# A nanobody against the serine patch of BapB

A serine in a helix, flanked in sequence by an aspartate and a leucine, marks this site on the BapB protein from Burkholderiaceae. The binder was a 124-residue nanobody, numbered sequentially along its chain. All structures and binding changes here came from computer modelling of predicted interfaces, and none was measured.

Target sequence: MQVDKTPDDTAAIEPARKLIAQLLCMPEARVSADQRLLDELAMDSLEILELSIKLEERWGITLDETILPRLETVRDVAVLIGQYM

Starting nanobody: QVQLVESGGGLVQAGGSLTLSCVASGRTRSIGIMGWFRQAPGKEREFVAAINSLGGSTNYADSVKGRFTISRDDAKNTVYLQMNSLKPEETAVYYCAASPFFGGYSNEALYKYWGQGTQVTVSS

Structure prediction before any mutation:
């Protein structure tokens, strides 16, 4: 019997990659879990705002100022999504 | 990346006025909020004022409301801090800072880009 290890980032990596790729208008294959949102994917302030809107629309996630500093990589977004799935 | 360069610091008598400027360059589309923090000797850095690049909303620390005014000139990627009625306790290094987010004006942890600081000295 496999213990359900609700992997906060494993189950939600694909949803996170797909969302970010859609926001940036690029193929999902170009978005990896370890990429940094600001430094590597070069998300601007409006794209970050759109990310927050989509997270709320799709999963009811509210990005407040305690959460925002922790969202550095695509994987961090996936961990957050996993907590609401 | 974003670079921030402050100017306008100096020596001023109590009750006087001073204008600080902060010029942003680089990936300025990464800026949601620009603002000012200050650090007096022996004290922690504290929020002064900030302005939102979307719509121009402002936020001020209570200690400076009514005396300081933050404004921006989008064509120059520049933010100004007009400081009036200056007090000796406002002697500090003033830092320009920028956040990629549109909220959390006074939350230092959200500011990812920082200038080197400019000294303001208010003599009694």
């Amino acid at each position: 019997m496999q213990v359900d290890k609700t992997p906060d980032d494993t189950a939600a990596i694909e949803p996170a990659r797909k969302l970010i790729a859609q926001l940036l208008c690029m193929p999902e294959a170009r978005v990896s879990a370890d990429q940094r949102l600001l430094d590597e994917l070069a998300m601007d302030s409006l794209e970050i705002l759109e990310l927050s809107i989509k997270l709320e629309e799709r999963w009811g996630i509210t990005l407040d100022e305690t959460i925002l500093p922790r969202l550095e990589t695509v994987r961090d977004v996936a961990v957050l999504i996993g907590q609401y799935m | 990346q974003v670079q921030l360069v402050e100017s306008g610091g100096g020596l001023v008598q109590a009750g006087g006025s001073l204008t600080l400027s902060c010029v942003a360059s680089g990936r300025t589309r990464s800026i949601g909020i620009m603002g000012w923090f200050r650090q007096a000797p022996g004290k922690e850095r504290e929020f002064v004022a900030a302005i939102n690049s979307l719509g121009g909303s402002t936020n001020y620390a209570d200690s400076v409301k009514g005396r300081f005014t933050i404004s921006r000139d989008d064509a120059k990627n520049t933010v100004y801090l007009q400081m009036n009625s200056l007090k000796p306790e406002e002697t500090a290094v003033y830092y320009c800072a920028a956040s990629p987010f549109f909220g959390g004006y006074s939350n230092e942890a959200l500011y990812k880009y920082w200038g080197q600081g400019t000294q303001v000295t208010v003599s009694s």

On the target, the site combined helical residues S45, L46, I48, L49, L68 and P69 with loop residues L38, D39, A42, M43, D44, L63, D64 and E65. The nanobody met it with CDR1 and CDR3. Each variant was built on and compared with the best design so far, called the reference.

## 1. F to Y at position 102

In the binder's CDR3, F102 lay against target residues S45, L46 and L49. Here is what tyrosine did in the model: it lowered affinity. The variant could not be placed on the target with confidence. Tyrosine adds only a hydroxyl, so a polar group may have been unwelcome beside the leucines.

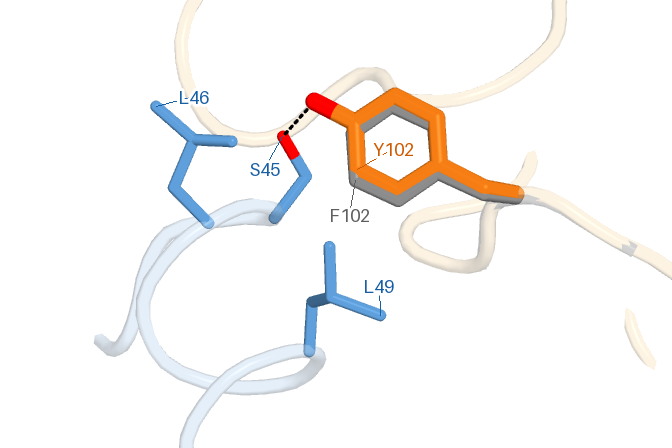
F to Y at position 102 beside S45, L46 and L49, with the old side chain in gray, the new one in orange and target residues in blue. Each close-up shows one of several predicted models, with close polar atoms joined by dashes; a bond that most other predictions lack is treated as absent in the text.

## 2. I to Y at position 31

The binder's I31, in CDR1, hydrogen-bonded to target S45 through its backbone. As a variant of the reference, the tyrosine design was predicted to be a much weaker binder. No reliable pose emerged. A large ring may have crowded the loop where its backbone approached the serine.

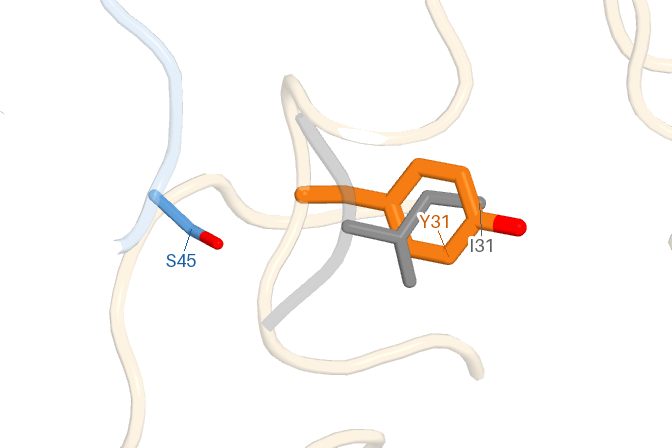
I to Y at position 31, with target S45.

## 3. K to W at position 112

The mutation put tryptophan in place of CDR3's K112, which only grazed target L38 and P69. Its predicted effect was a far looser hold on the target. The binding geometry became uncertain, and such light contacts did not explain the loss, though a rigid indole might not fit where a flexible lysine did.

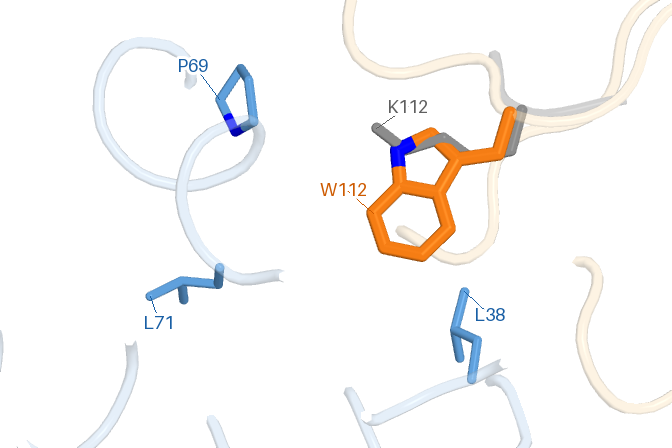
K to W at position 112, with target L38, P69 and L71.

## 4. F to Q at position 102

Glutamine replaced the binder ring that rested on target S45, L46 and L49. When assessed, this variant underperformed the reference in predicted binding. The model settled on no dependable arrangement. A polar amide was probably a poor substitute for a flat, nonpolar face against leucines.

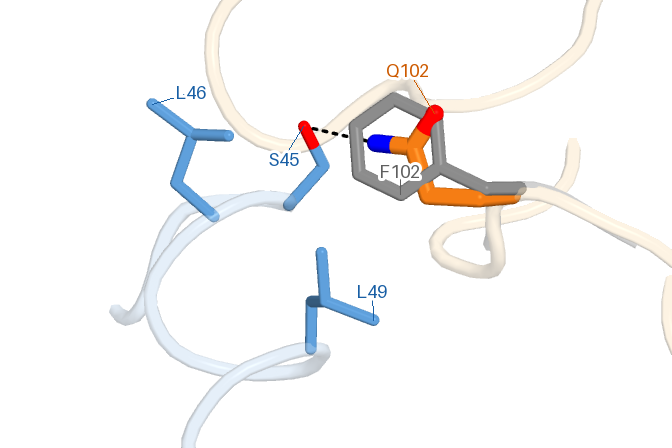
F to Q at position 102, with target S45, L46 and L49.

## 5. N to R at position 107

N107 in CDR3 both hydrogen-bonded to target E65 and rested against it. Arginine here lowered the computed affinity. R107 still leaned on E65, but the hydrogen bond was gone and no salt bridge replaced it. The short asparagine apparently suited the spacing, whereas opposite charge alone did not ensure a pairing.

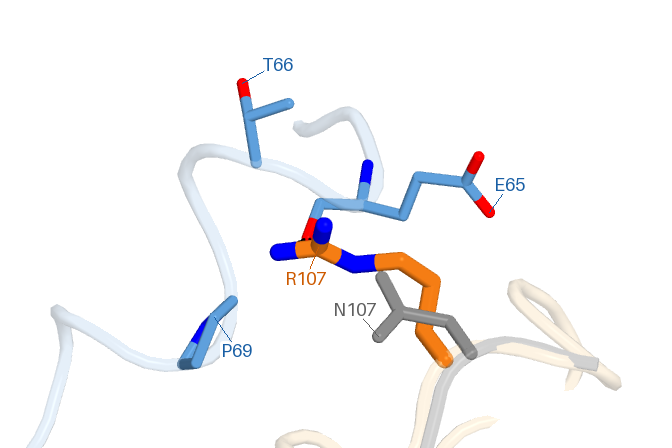
N to R at position 107, with target E65, T66 and P69.

## 6. L to M at position 110

The binder's L110, in CDR3, sat against target E65 and P69. The methionine variant was a stronger binder in the model and became the reference.

M110 kept those contacts and also reached target L68, probably because its unbranched chain could extend farther. Binder F101 gained contact with P69, and binder K112 hydrogen-bonded to the P69 backbone. Around target S45, the binder's R29 gained a backbone hydrogen bond while S30, G32 and P100 lost theirs, suggesting a small shift of the whole interface.

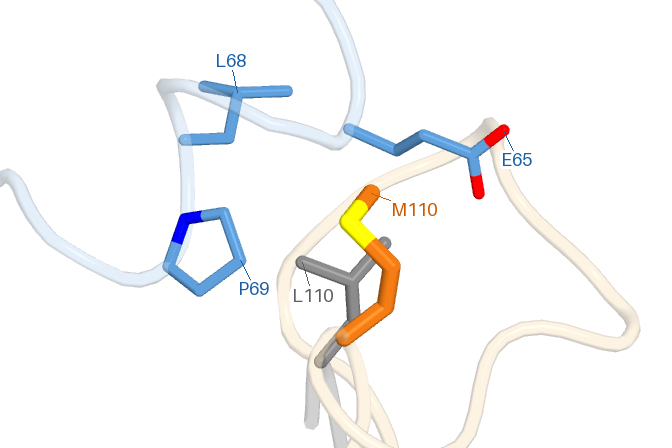
L to M at position 110, with target E65, L68 and P69.

## 7. F to K at position 102

This mutation set a lysine where the binder's F102 covered target S45, L46 and L49. The modelled hold became much looser. No trustworthy complex was found. Burying a charge against leucines, with no acidic partner among those contacts, would be costly.

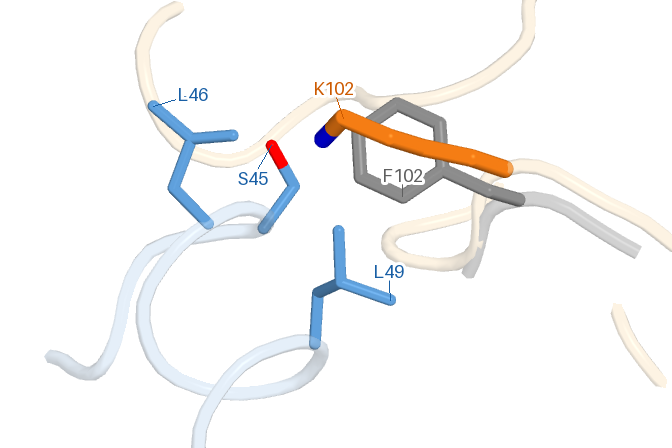
F to K at position 102, laid onto the earlier design's pose, with target S45, L46 and L49.

## 8. R to H at position 29

In the reference, R29 of CDR1 used its backbone to hydrogen-bond with target S45, including the serine's own backbone. The histidine variant fell short of the reference in predicted binding. H29 stayed bonded to S45 but lost the backbone-to-backbone link. Histidine is also shorter and mostly neutral, so it may have been less suited to target D44, with which R29 had formed a salt bridge in the starting design.

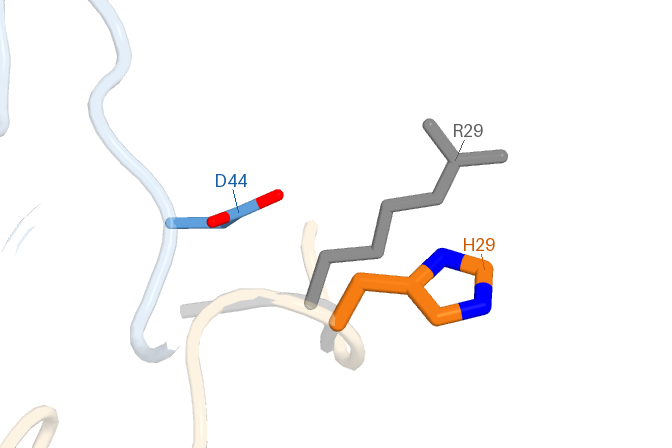
R to H at position 29, with target D44.

## 9. M to Y at position 110

The binder's M110 spanned target E65, L68 and P69. Here is what tyrosine did to the predicted affinity: it lowered it sharply. The model could no longer position the nanobody reliably. A broad, stiff ring probably could not follow the contour that methionine had fitted.

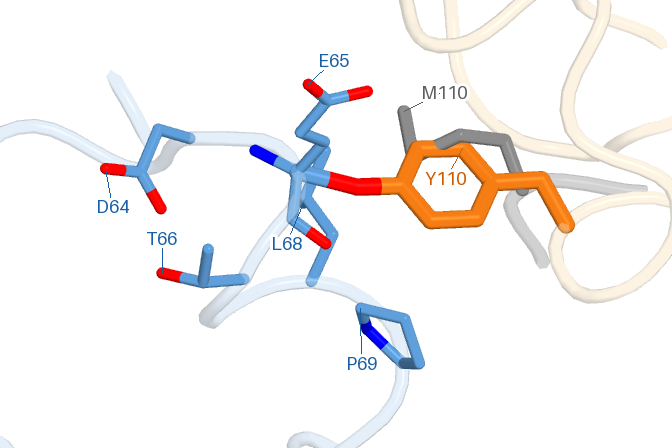
M to Y at position 110, with target D64, E65, T66, L68 and P69.

## 10. F to N at position 102

Asparagine took the place of the binder phenylalanine lying across target S45, L46 and L49. Relative to the reference, it was expected to be a far weaker binder. Its pose was left unresolved. Short and polar, asparagine would cover little of the leucine surface, consistent with a need for nonpolar bulk here.

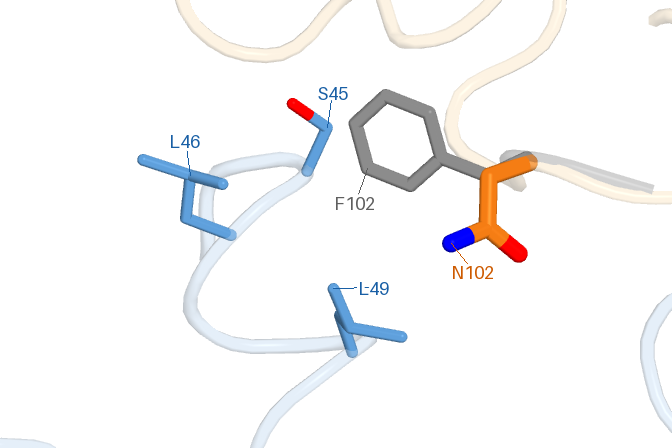
F to N at position 102, laid onto the earlier design's pose, with target S45, L46 and L49.

## 11. G to R at position 32

The mutation added an arginine side chain to CDR1 at G32, which just brushed target S45. The computed effect was a greatly loosened hold. No convincing binding mode remained. Glycine may have been needed to let the loop pass close to the serine, or to adopt a backbone shape difficult for other residues.

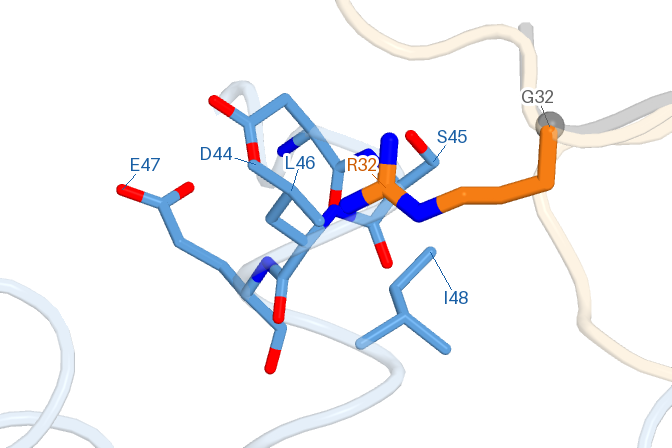
G to R at position 32, laid onto the earlier design's pose, with target D44, S45, L46, E47 and I48.

## 12. R to F at position 27

R27 in CDR1 lay against target A42 and hydrogen-bonded to its backbone. With phenylalanine, the binder underperformed the reference in the prediction. F27 made no lasting contact with the target. Its ring cannot donate a hydrogen bond, and arginine's reach was probably needed to meet this loop.

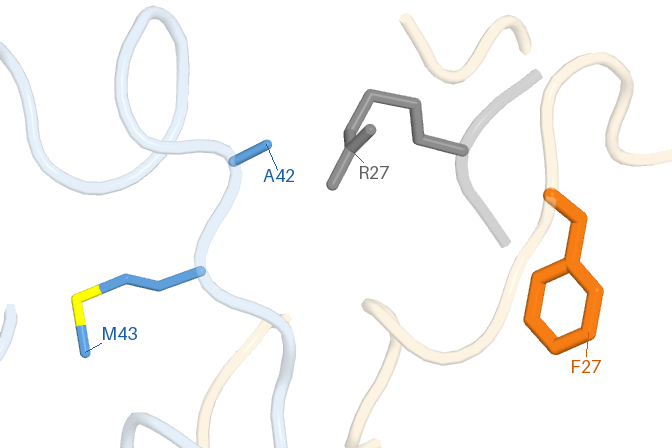
R to F at position 27, with target A42 and M43.

## 13. I to T at position 31

By this stage the binder's I31 only skimmed target S45. Threonine raised the predicted affinity, and the mutation was carried forward.

T31 touched S45 just as lightly, but its neighbours in the interface changed. Binder G32 and P100 regained their backbone hydrogen bonds to S45, and binder S30 bonded to the backbone of target M43. A smaller residue may have let the loop settle closer, which would also fit the large predicted loss with tyrosine.

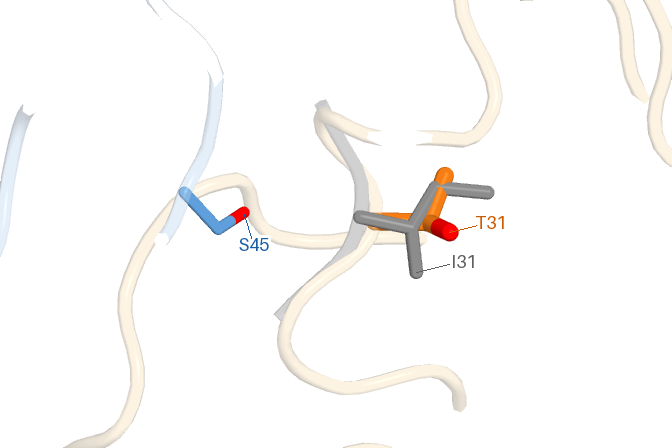
I to T at position 31, with target S45.

## 14. S to D at position 99

S99 in CDR3 made only glancing contact with target S45. The aspartate variant was modelled as a much weaker binder than the reference. Its placement on the target was unreliable. The sparse contacts offered no clear explanation, although a buried charge beside the hydrogen bonds to S45 could have disturbed them.

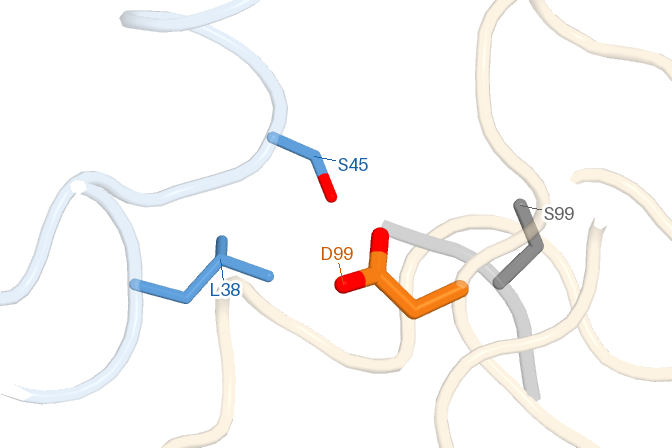
S to D at position 99, laid onto the earlier design's pose, with target L38 and S45.

## 15. M to L at position 110

With T31 now present, this mutation restored the original leucine where binder M110 touched target E65, L68 and P69. The predicted hold was far looser. L110 kept E65 and P69 but missed L68. Binder K112 lost its hydrogen bond to the P69 backbone, and binder S30 lost its bond to the M43 backbone. The reversal supported the idea that methionine's reach helped seat the wider interface.

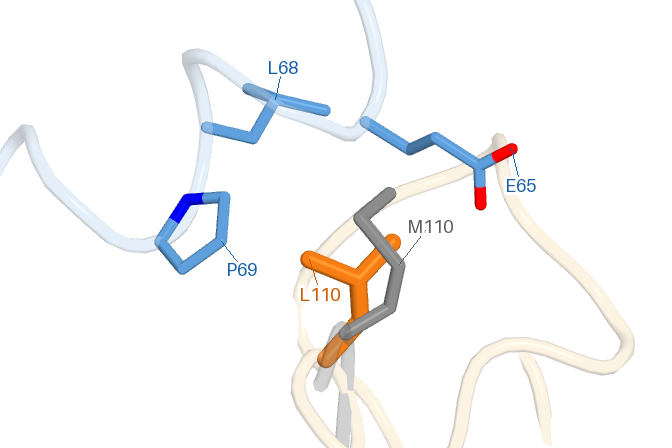
M to L at position 110, with target E65, L68 and P69.

## 16. G to I at position 103

G103 in CDR3 had no consistent contact with the target. The isoleucine variant outperformed the reference in predicted binding and replaced it. I103 nestled against target D64 and L68, while binder N107 stopped packing against E65 but kept its hydrogen bond. The new side chain probably filled unused space and extended the nonpolar cover of L68.

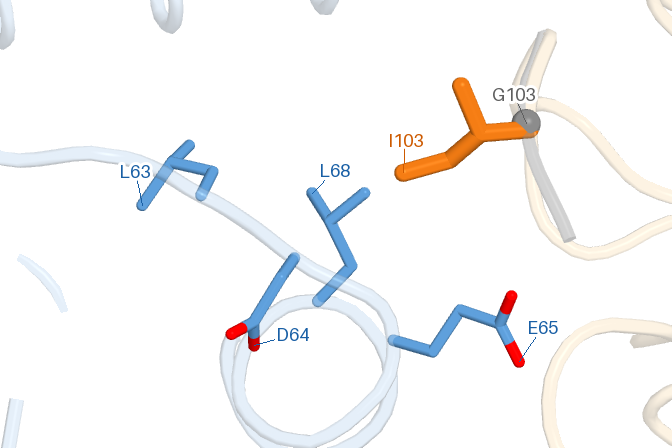
G to I at position 103, with target L63, D64, E65 and L68.

## The resulting design

The best design carried I to T at position 31, G to I at position 103 and L to M at position 110. It was predicted to bind far better than the starting nanobody, with a confidently modelled interface.

Final nanobody: QVQLVESGGGLVQAGGSLTLSCVASGRTRSTGIMGWFRQAPGKEREFVAAINSLGGSTNYADSVKGRFTISRDDAKNTVYLQMNSLKPEETAVYYCAASPFFIGYSNEAMYKYWGQGTQVTVSS

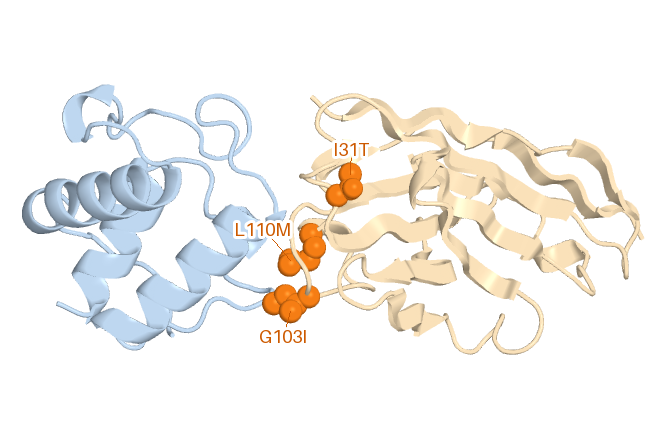
The whole final complex, with the target in pale blue, the binder in pale orange and side chains that differ from the start as orange spheres.

## What the target wanted from a binder

The predictions favored nonpolar CDR3 side chains over the target's helical residues. Binder F102 covered L46 and L49, and every more polar replacement tried fared worse. Binder F101, never mutated, lay on I48 and L68. Isoleucine at 103 and flexible methionine at 110 also converged on target L68, whereas leucine at 110 did not reach it and tyrosine was strongly disfavored.

At target S45, the model favored hydrogen bonds from the binder's backbone at R29, G32 and P100, with small residues nearby: threonine at 31, glycine at 32 and serine at 99. Bulky or charged replacements tried at those small positions brought large predicted losses.

Around the rim, the predictions favored polar side chains of suitable length: binder R27 to the target's A42 backbone, R29 to D44, N107 to E65 and K112 to the P69 backbone. They argued against trading these for rings at 27, 29 or 112, or for arginine at 107.